Engineer: The target is a nucleotidyltransferase domain protein from the Terrabacteria group.

Target sequence: MNPSLDLAALRAMLEDFFAGLPVQVYLFGSAARGALRRGSDLDVGVLPQAPLPVGLLSQLRERLEESNLLFRVDLVDLSQAPPELVQRVQTEGVRWIG

Starting nanobody: QVQLVESGGGLVQAGGSLRLSCAASGFDVSFSAMGWYRQAPGKQRELVAAIASYGGTKYGDSVKGRFTISRGNAKNTVYLQMNSLSVEDTAVYYCARIRGPFELWGSGGKPDYWGQGTQVTVSS

The two are predicted to dock like this:
């Protein structure tokens, strides 16, 4: 699978899923640097701008696991992440949503 | 590219049931907020039922307890099960993909795509 096609599919799924929700979503890690390899995870950071429905990220993880993406997606709730990771994601990541 | 095609409408006697289907193409309903709206002649289009991407549902007051929205993700389809139908349920029913915030879904919503509609007629 072409990594660019998988990234486009992932972005579209996330844009649909988070439509109308108060979040910022970032691609970070190796994919954001253009260094994605087969076997790598796609690192995605989600930063809520207001409280989200309980269990929302668990539902998203289930939907992504049921999808046809070849890469595993590693979802990070940035509201629960160490501050230095949040700062790195916001400065070095690619902002997809919000 | 995005298409929504409703089916399952028709004539039914009061007290009866119908199941509407909305087949989607060009996107994956398992990642989308979807809704059913209806419009009776001379009235404004109103929300009947909606389902959020994450699974939460919302129903119009006049249909609570009688109608159920669900997703058939394997078939990329959204359903509306309508029970205990009455003459007041007569309308054209529209499937929609919703993009606006959940709080605004009942106030005309923020749909970005609509189906062409399917007629439901309830006879007494």
């Amino acid at each position: 699978m072409n990594p660019s096609l998988d990234l486009a599919a992932l972005r579209a799924m996330l844009e649909d899923f988070f439509a109308g929700l108060p979040v910022q979503v970032y691609l970070f890690g190796s994919a954001a640097r253009g260094a994605l390899r087969r076997g790598s995870d796609l690192d995605v950071g989600v930063l809520p701008q207001a409280p989200l429905p309980v269990g929302l990220l668990s539902q998203l993880r289930e939907r992504l696991e049921e999808s046809n993406l070849l890469f595993r997606v590693d979802l990070v709730d940035l509201s629960q992440a160490p501050p230095e990771l949040v700062q790195r994601v916001q400065t070095e990541g690619v902002r997809w949503i919000g | 590219q995005v298409q929504l095609v409703e089916s399952g409408g028709g004539l039914v006697q009061a007290g009866g049931s119908l199941r509407l289907s909305c087949a989607a193409s060009g996107f994956d309903v398992s990642f989308s907020a979807m809704g059913w709206y209806r419009q009776a002649p001379g009235k404004q289009r109103e929300l009947v039922a909606a389902i959020a991407s994450y699974g939460g549902t919302k129903y119009g007051d006049s249909v609570k307890g009688r109608f159920t929205i669900s997703r058939g993700n394997a078939k990329n389809t959204v359903y509306l099960q309508m029970n205990s139908l009455s003459v007041e349920d007569t309308a054209v029913y529209y499937c929609a993909r919703i993009r606006g915030p959940f709080e605004l879904w009942g106030s005309g919503g923020k749909p970005d795509y609509w189906g062409q509609g399917t007629q439901v007629t309830v006879s007494s």

Analyst: None of these binders has been made or assayed; structures and outcomes alike are predictions.

Engineer: The first trial puts histidine in place of the binder's Phe27, a CDR1 residue that grazes target Asp16. Does that weaken or strengthen the grip?

Analyst: It weakens the predicted grip greatly, leaving no reliable pose. So slight a contact hardly explains that; the phenylalanine may help shape the loop.

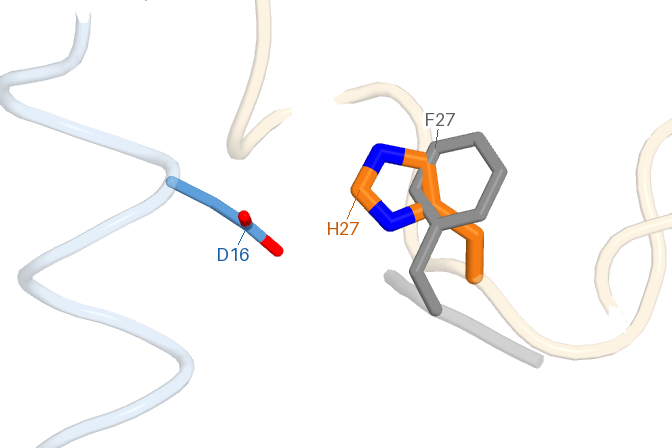
Histidine in place of Phe27 near target Asp16, with the old side chain gray, the new one orange and target residues blue. Only one of the repeated predictions is pictured each time, with dashes for its possible hydrogen bonds; a bond that most other predictions lack is treated as absent in the text.

Engineer: In CDR3, Pro101 brushes target Gly20. Is glycine in its place favourable or unfavourable?

Analyst: Unfavourable, by prediction. The binder's placement becomes uncertain, perhaps because glycine loosens a loop that proline stiffens.

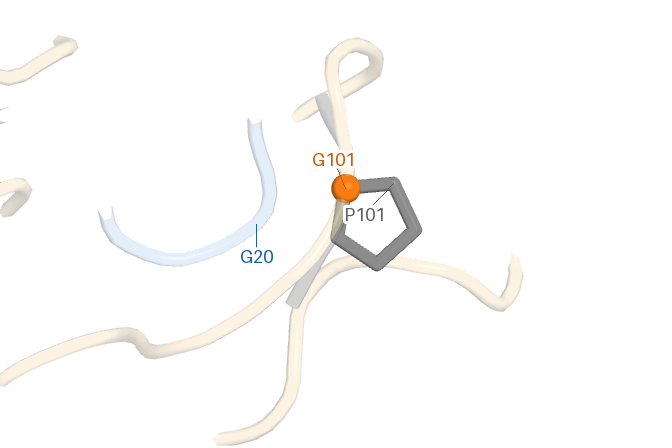
Glycine in place of Pro101, near target Gly20.

Engineer: Ser53 in CDR2 rests against target Phe17 and hydrogen-bonds to that residue's backbone, while its own backbone bonds to target Arg63. Suppose tyrosine takes its place. What happens?

Analyst: Predicted binding weakens sharply, and no dependable pose emerges. The bulky ring probably cannot fit where serine's hydroxyl reaches the target backbone.

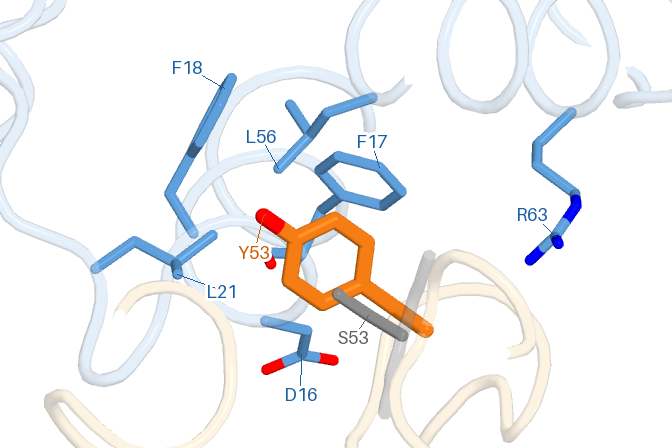
Tyrosine in place of Ser53, overlaid on the earlier pose near target Phe17, Leu21 and Arg63.

Engineer: Phe31 in CDR1 nestles among target Met13, Phe17, Leu60, Arg63 and Leu64, and shares a backbone hydrogen bond with Phe17. With isoleucine in its place, is the binder stronger or weaker than the baseline?

Analyst: Much weaker, as modelled, with no trustworthy pose. Isoleucine is also hydrophobic, but its branched shape probably cannot fill the space as a flat ring does.

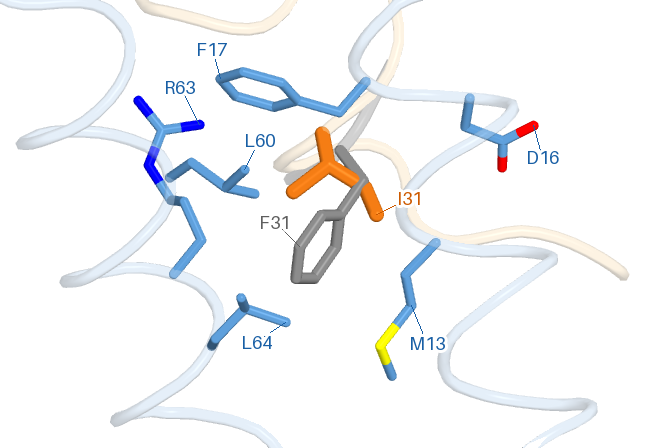
Isoleucine in place of Phe31, overlaid on the earlier pose among target Met13, Phe17 and Leu60.

Engineer: Does valine in place of the binder's Ser53, the hydrogen-bond partner of target Phe17 and Arg63, loosen or tighten the grip?

Analyst: It loosens the computed grip severely, and the pose is unresolved. Valine is fairly small, but lacks the hydroxyl and adds a branch that may crowd the site.

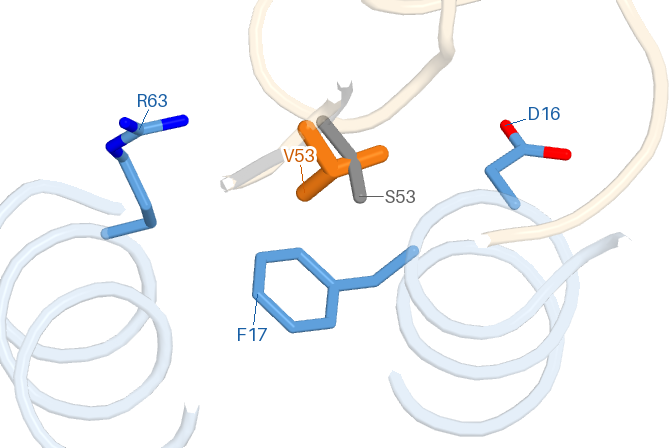
Valine in place of Ser53, overlaid on the earlier pose near target Asp16, Phe17 and Arg63.

Engineer: Gly56 in CDR2 has no lasting target contact. Is proline in its place favourable or unfavourable?

Analyst: Favourable in the predictions, so Pro56 enters the baseline. It makes no steady contact either; it may restrict the loop to a shape that suits the target.

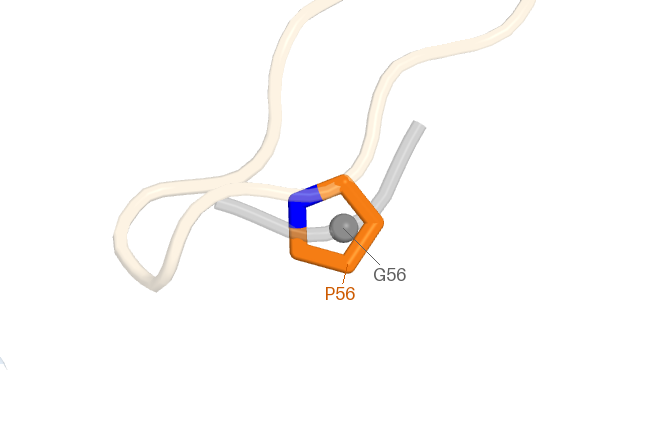
Proline in place of Gly56, with no target residue close enough to draw.

Engineer: Suppose alanine goes in place of the binder's Phe31, amid target Met13, Phe17, Leu60, Arg63 and Leu64. What happens to binding?

Analyst: It is expected to weaken drastically. No convincing pose remains, presumably because a methyl group leaves the hydrophobic pocket mostly empty.

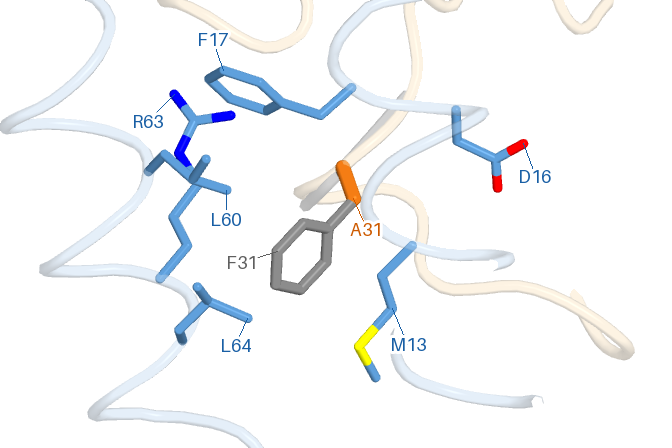
Alanine in place of Phe31, overlaid on the earlier pose among target Met13, Phe17 and Leu64.

Engineer: Gly55 in CDR2 lightly touches target Arg63. Does glutamate in its place make a stronger or weaker binder?

Analyst: A far weaker one, by prediction, with no settled pose. Although glutamate could pair with arginine, this spot may need glycine's small size or unusual backbone angles.

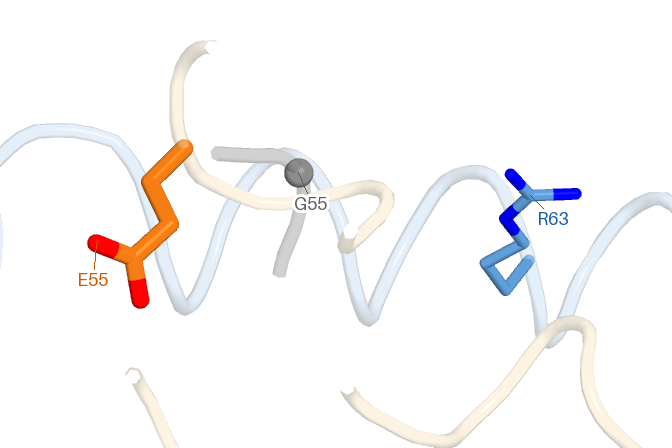
Glutamate in place of Gly55, near target Arg63.

Engineer: Ser32 in CDR1 hydrogen-bonds to target Asp16. Does lysine in its place weaken or strengthen the grip?

Analyst: It weakens the modelled grip greatly, and the binder cannot be placed reliably. Lysine's charge suits aspartate, but its chain is probably too long here.

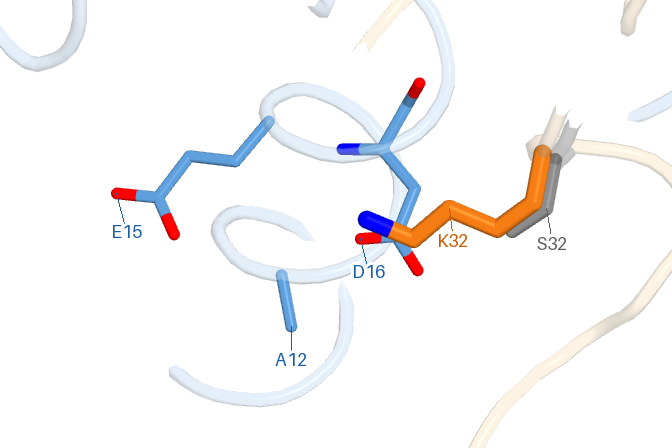
Lysine in place of Ser32, overlaid on the earlier pose near target Ala12, Glu15 and Asp16.

Engineer: Gly109 in CDR3 makes no consistent target contact. Is glutamate in its place favourable or unfavourable?

Analyst: Favourable, as computed, and Glu109 joins Pro56 in the baseline. It has no steady contact itself, but the binder's Arg99 gains a backbone-to-backbone hydrogen bond with target Gly20. That suggests an indirect effect on CDR3's shape.

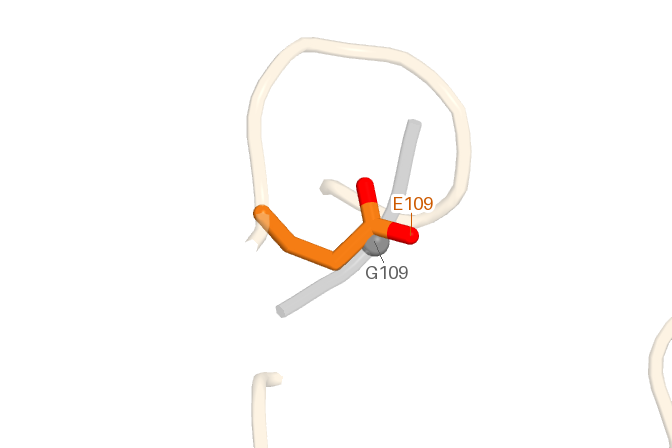
Glutamate in place of Gly109, with the old binder overlaid on the new pose and no target residue near enough to draw.

Engineer: Tyr54 in CDR2 now lies against target Phe17, Leu21, Pro53 and Leu56. With histidine in its place, is the binder stronger or weaker?

Analyst: Much weaker in the predictions. Histidine keeps target Phe17, Pro53 and Leu56 but trades Leu21 for Gln59. Its smaller, more polar ring probably covers this hydrophobic patch less well.

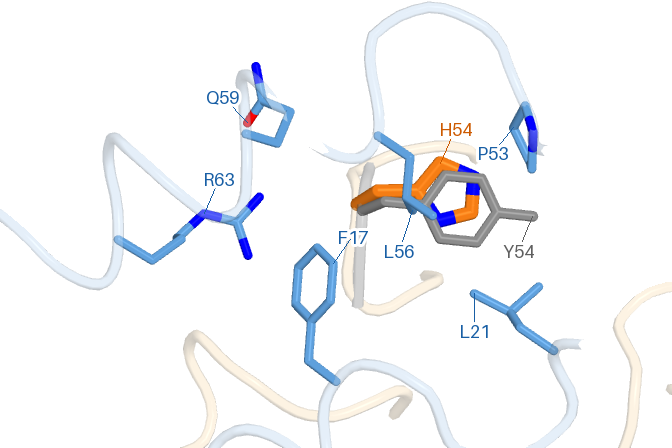
Histidine in place of Tyr54, near target Phe17, Leu21, Pro53, Leu56 and Gln59.

Engineer: The binder's Pro56 has no steady target contact. Does putting glycine back in its place loosen or tighten the grip?

Analyst: It loosens the predicted grip, so proline stays. Glycine adds no contact, and the binder's Tyr54 loses its packing against target Phe17, suggesting that proline helps position that ring.

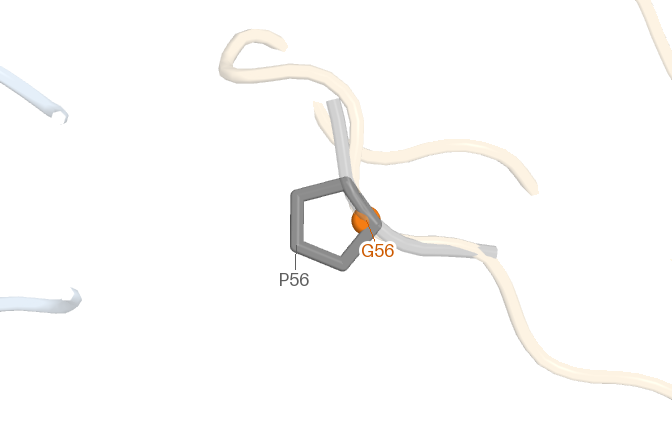
Glycine in place of Pro56, with no target residue close enough to draw.

Engineer: Is aspartate in place of the binder's Ser53, which bonds to target Phe17 and Arg63, favourable or unfavourable?

Analyst: Strongly unfavourable, as modelled, with no credible pose. Charged aspartate cannot donate serine's hydrogen bond, and burying it probably costs more than the nearby arginine repays.

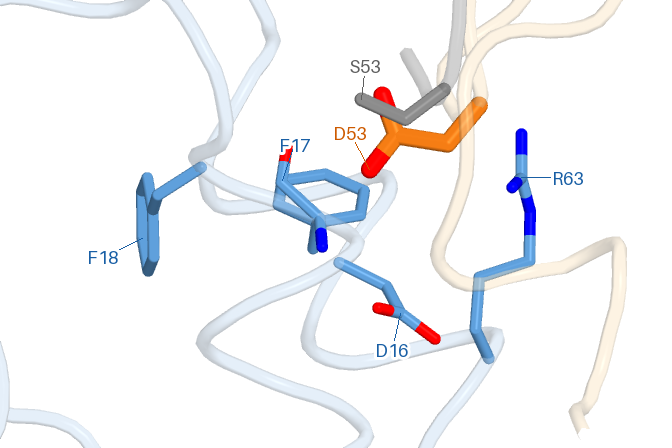
Aspartate in place of Ser53, overlaid on the earlier pose near target Asp16, Phe17 and Arg63.

Engineer: Suppose histidine goes in place of the binder's Phe31, in the pocket around target Phe17 and Leu60. What happens?

Analyst: Predicted binding falls steeply, and the pose becomes uncertain. A ring alone seems insufficient; the pocket probably needs phenylalanine's size and nonpolar surface too.

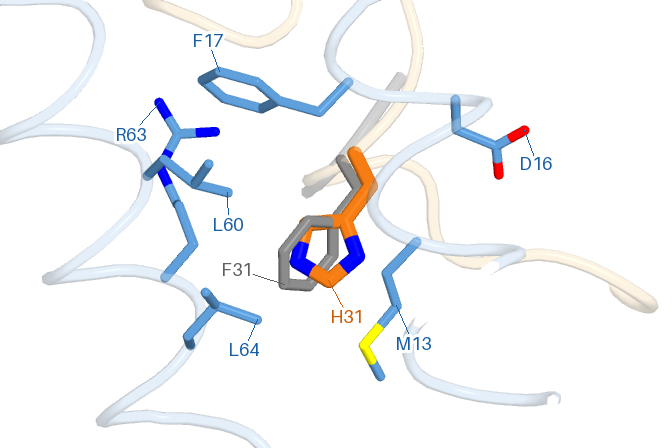
Histidine in place of Phe31, overlaid on the earlier pose among target Phe17, Leu60 and Leu64.

Engineer: With glutamate in place of the binder's Pro56, which has no regular target partner, is binding stronger or weaker than the baseline?

Analyst: Weaker, by prediction. Glutamate finds no steady partner either. Like glycine, it lacks proline's backbone constraint, which may be what matters.

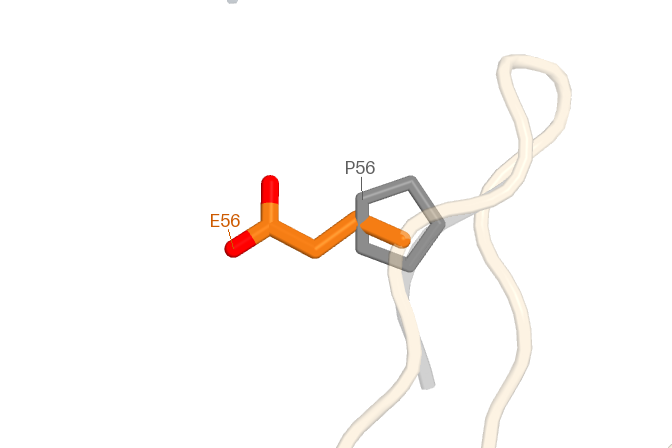
Glutamate in place of Pro56, with no target residue close enough to draw.

Engineer: The binder's Pro101 now sits against target Gly20. Does methionine in its place weaken or strengthen the grip?

Analyst: It weakens the computed grip greatly. Methionine meets target Leu21 instead, while the binder's Arg99 loses its packing against target Ala19 and its backbone bond with Gly20. The substitution probably shifts the loop.

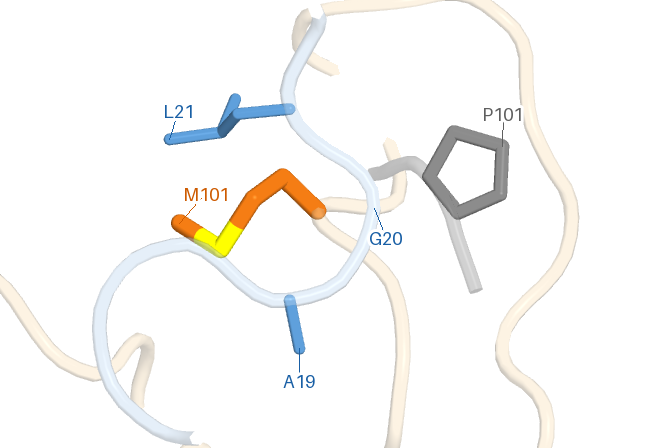
Methionine in place of Pro101, near target Ala19, Gly20 and Leu21.

Engineer: The binder's Phe31 still contacts target Met13, Phe17, Leu60, Arg63 and Leu64. On this baseline, is isoleucine in its place favourable or unfavourable?

Analyst: Again strongly unfavourable in the predictions, with no reliable pose. The gains in other loops apparently cannot make up for losing this ring.

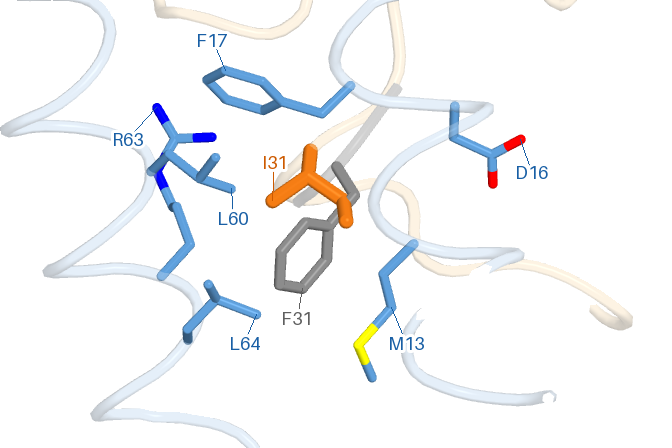
Isoleucine in place of Phe31, overlaid on the earlier pose among target Met13, Phe17 and Leu60.

Engineer: Suppose threonine goes in place of the binder's Pro101, which rests on target Gly20. What happens to binding?

Analyst: It is expected to weaken greatly. Threonine only skims Gly20. As with glycine and methionine, losing proline's rigid ring is a plausible cause.

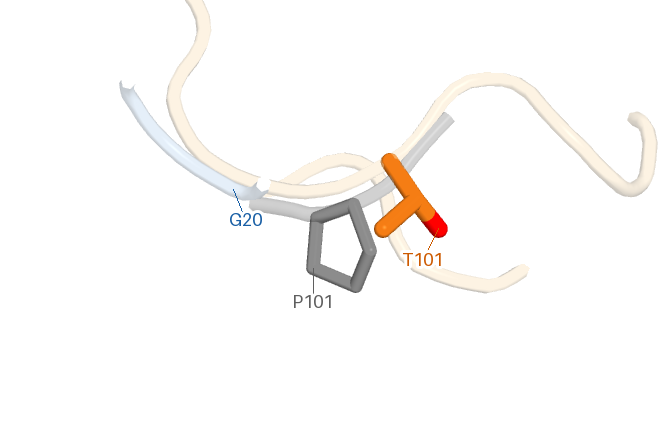
Threonine in place of Pro101, near target Gly20.

Engineer: Which design is best overall?

Analyst: The one with proline in place of Gly56 and glutamate in place of Gly109, predicted to bind far better than the start, with a confidently modelled interface.

Final sequence: QVQLVESGGGLVQAGGSLRLSCAASGFDVSFSAMGWYRQAPGKQRELVAAIASYGPTKYGDSVKGRFTISRGNAKNTVYLQMNSLSVEDTAVYYCARIRGPFELWGSGEKPDYWGQGTQVTVSS

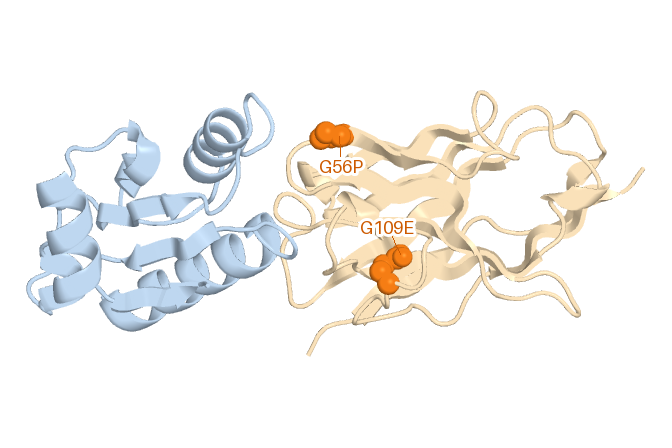
The final complex, with the target pale blue, the binder pale orange and the substituted Pro56 and Glu109 side chains as orange spheres.

Engineer: What does this target want from a binder?

Analyst: The predictions favour large aromatic rings on its hydrophobic surface: binder Phe31 among target Met13, Phe17, Leu60 and Leu64, and binder Tyr54 against target Phe17, Leu21, Pro53 and Leu56. Beside them they favour small hydrogen-bonding side chains, with binder Ser53 reaching the backbone of target Phe17 and binder Ser32 reaching target Asp16. The binder's Arg97 and Arg99 form salt bridges with that aspartate, though no trial isolates their value.

Elsewhere in the binder's loops, the predictions favour Phe27, Gly55, Pro56, Pro101 and Glu109, probably largely for loop shape. They disfavour smaller or more polar replacements for the aromatics, larger residues at Ser32, Ser53 or Gly55 even when the charge looks complementary, and the loss of either proline.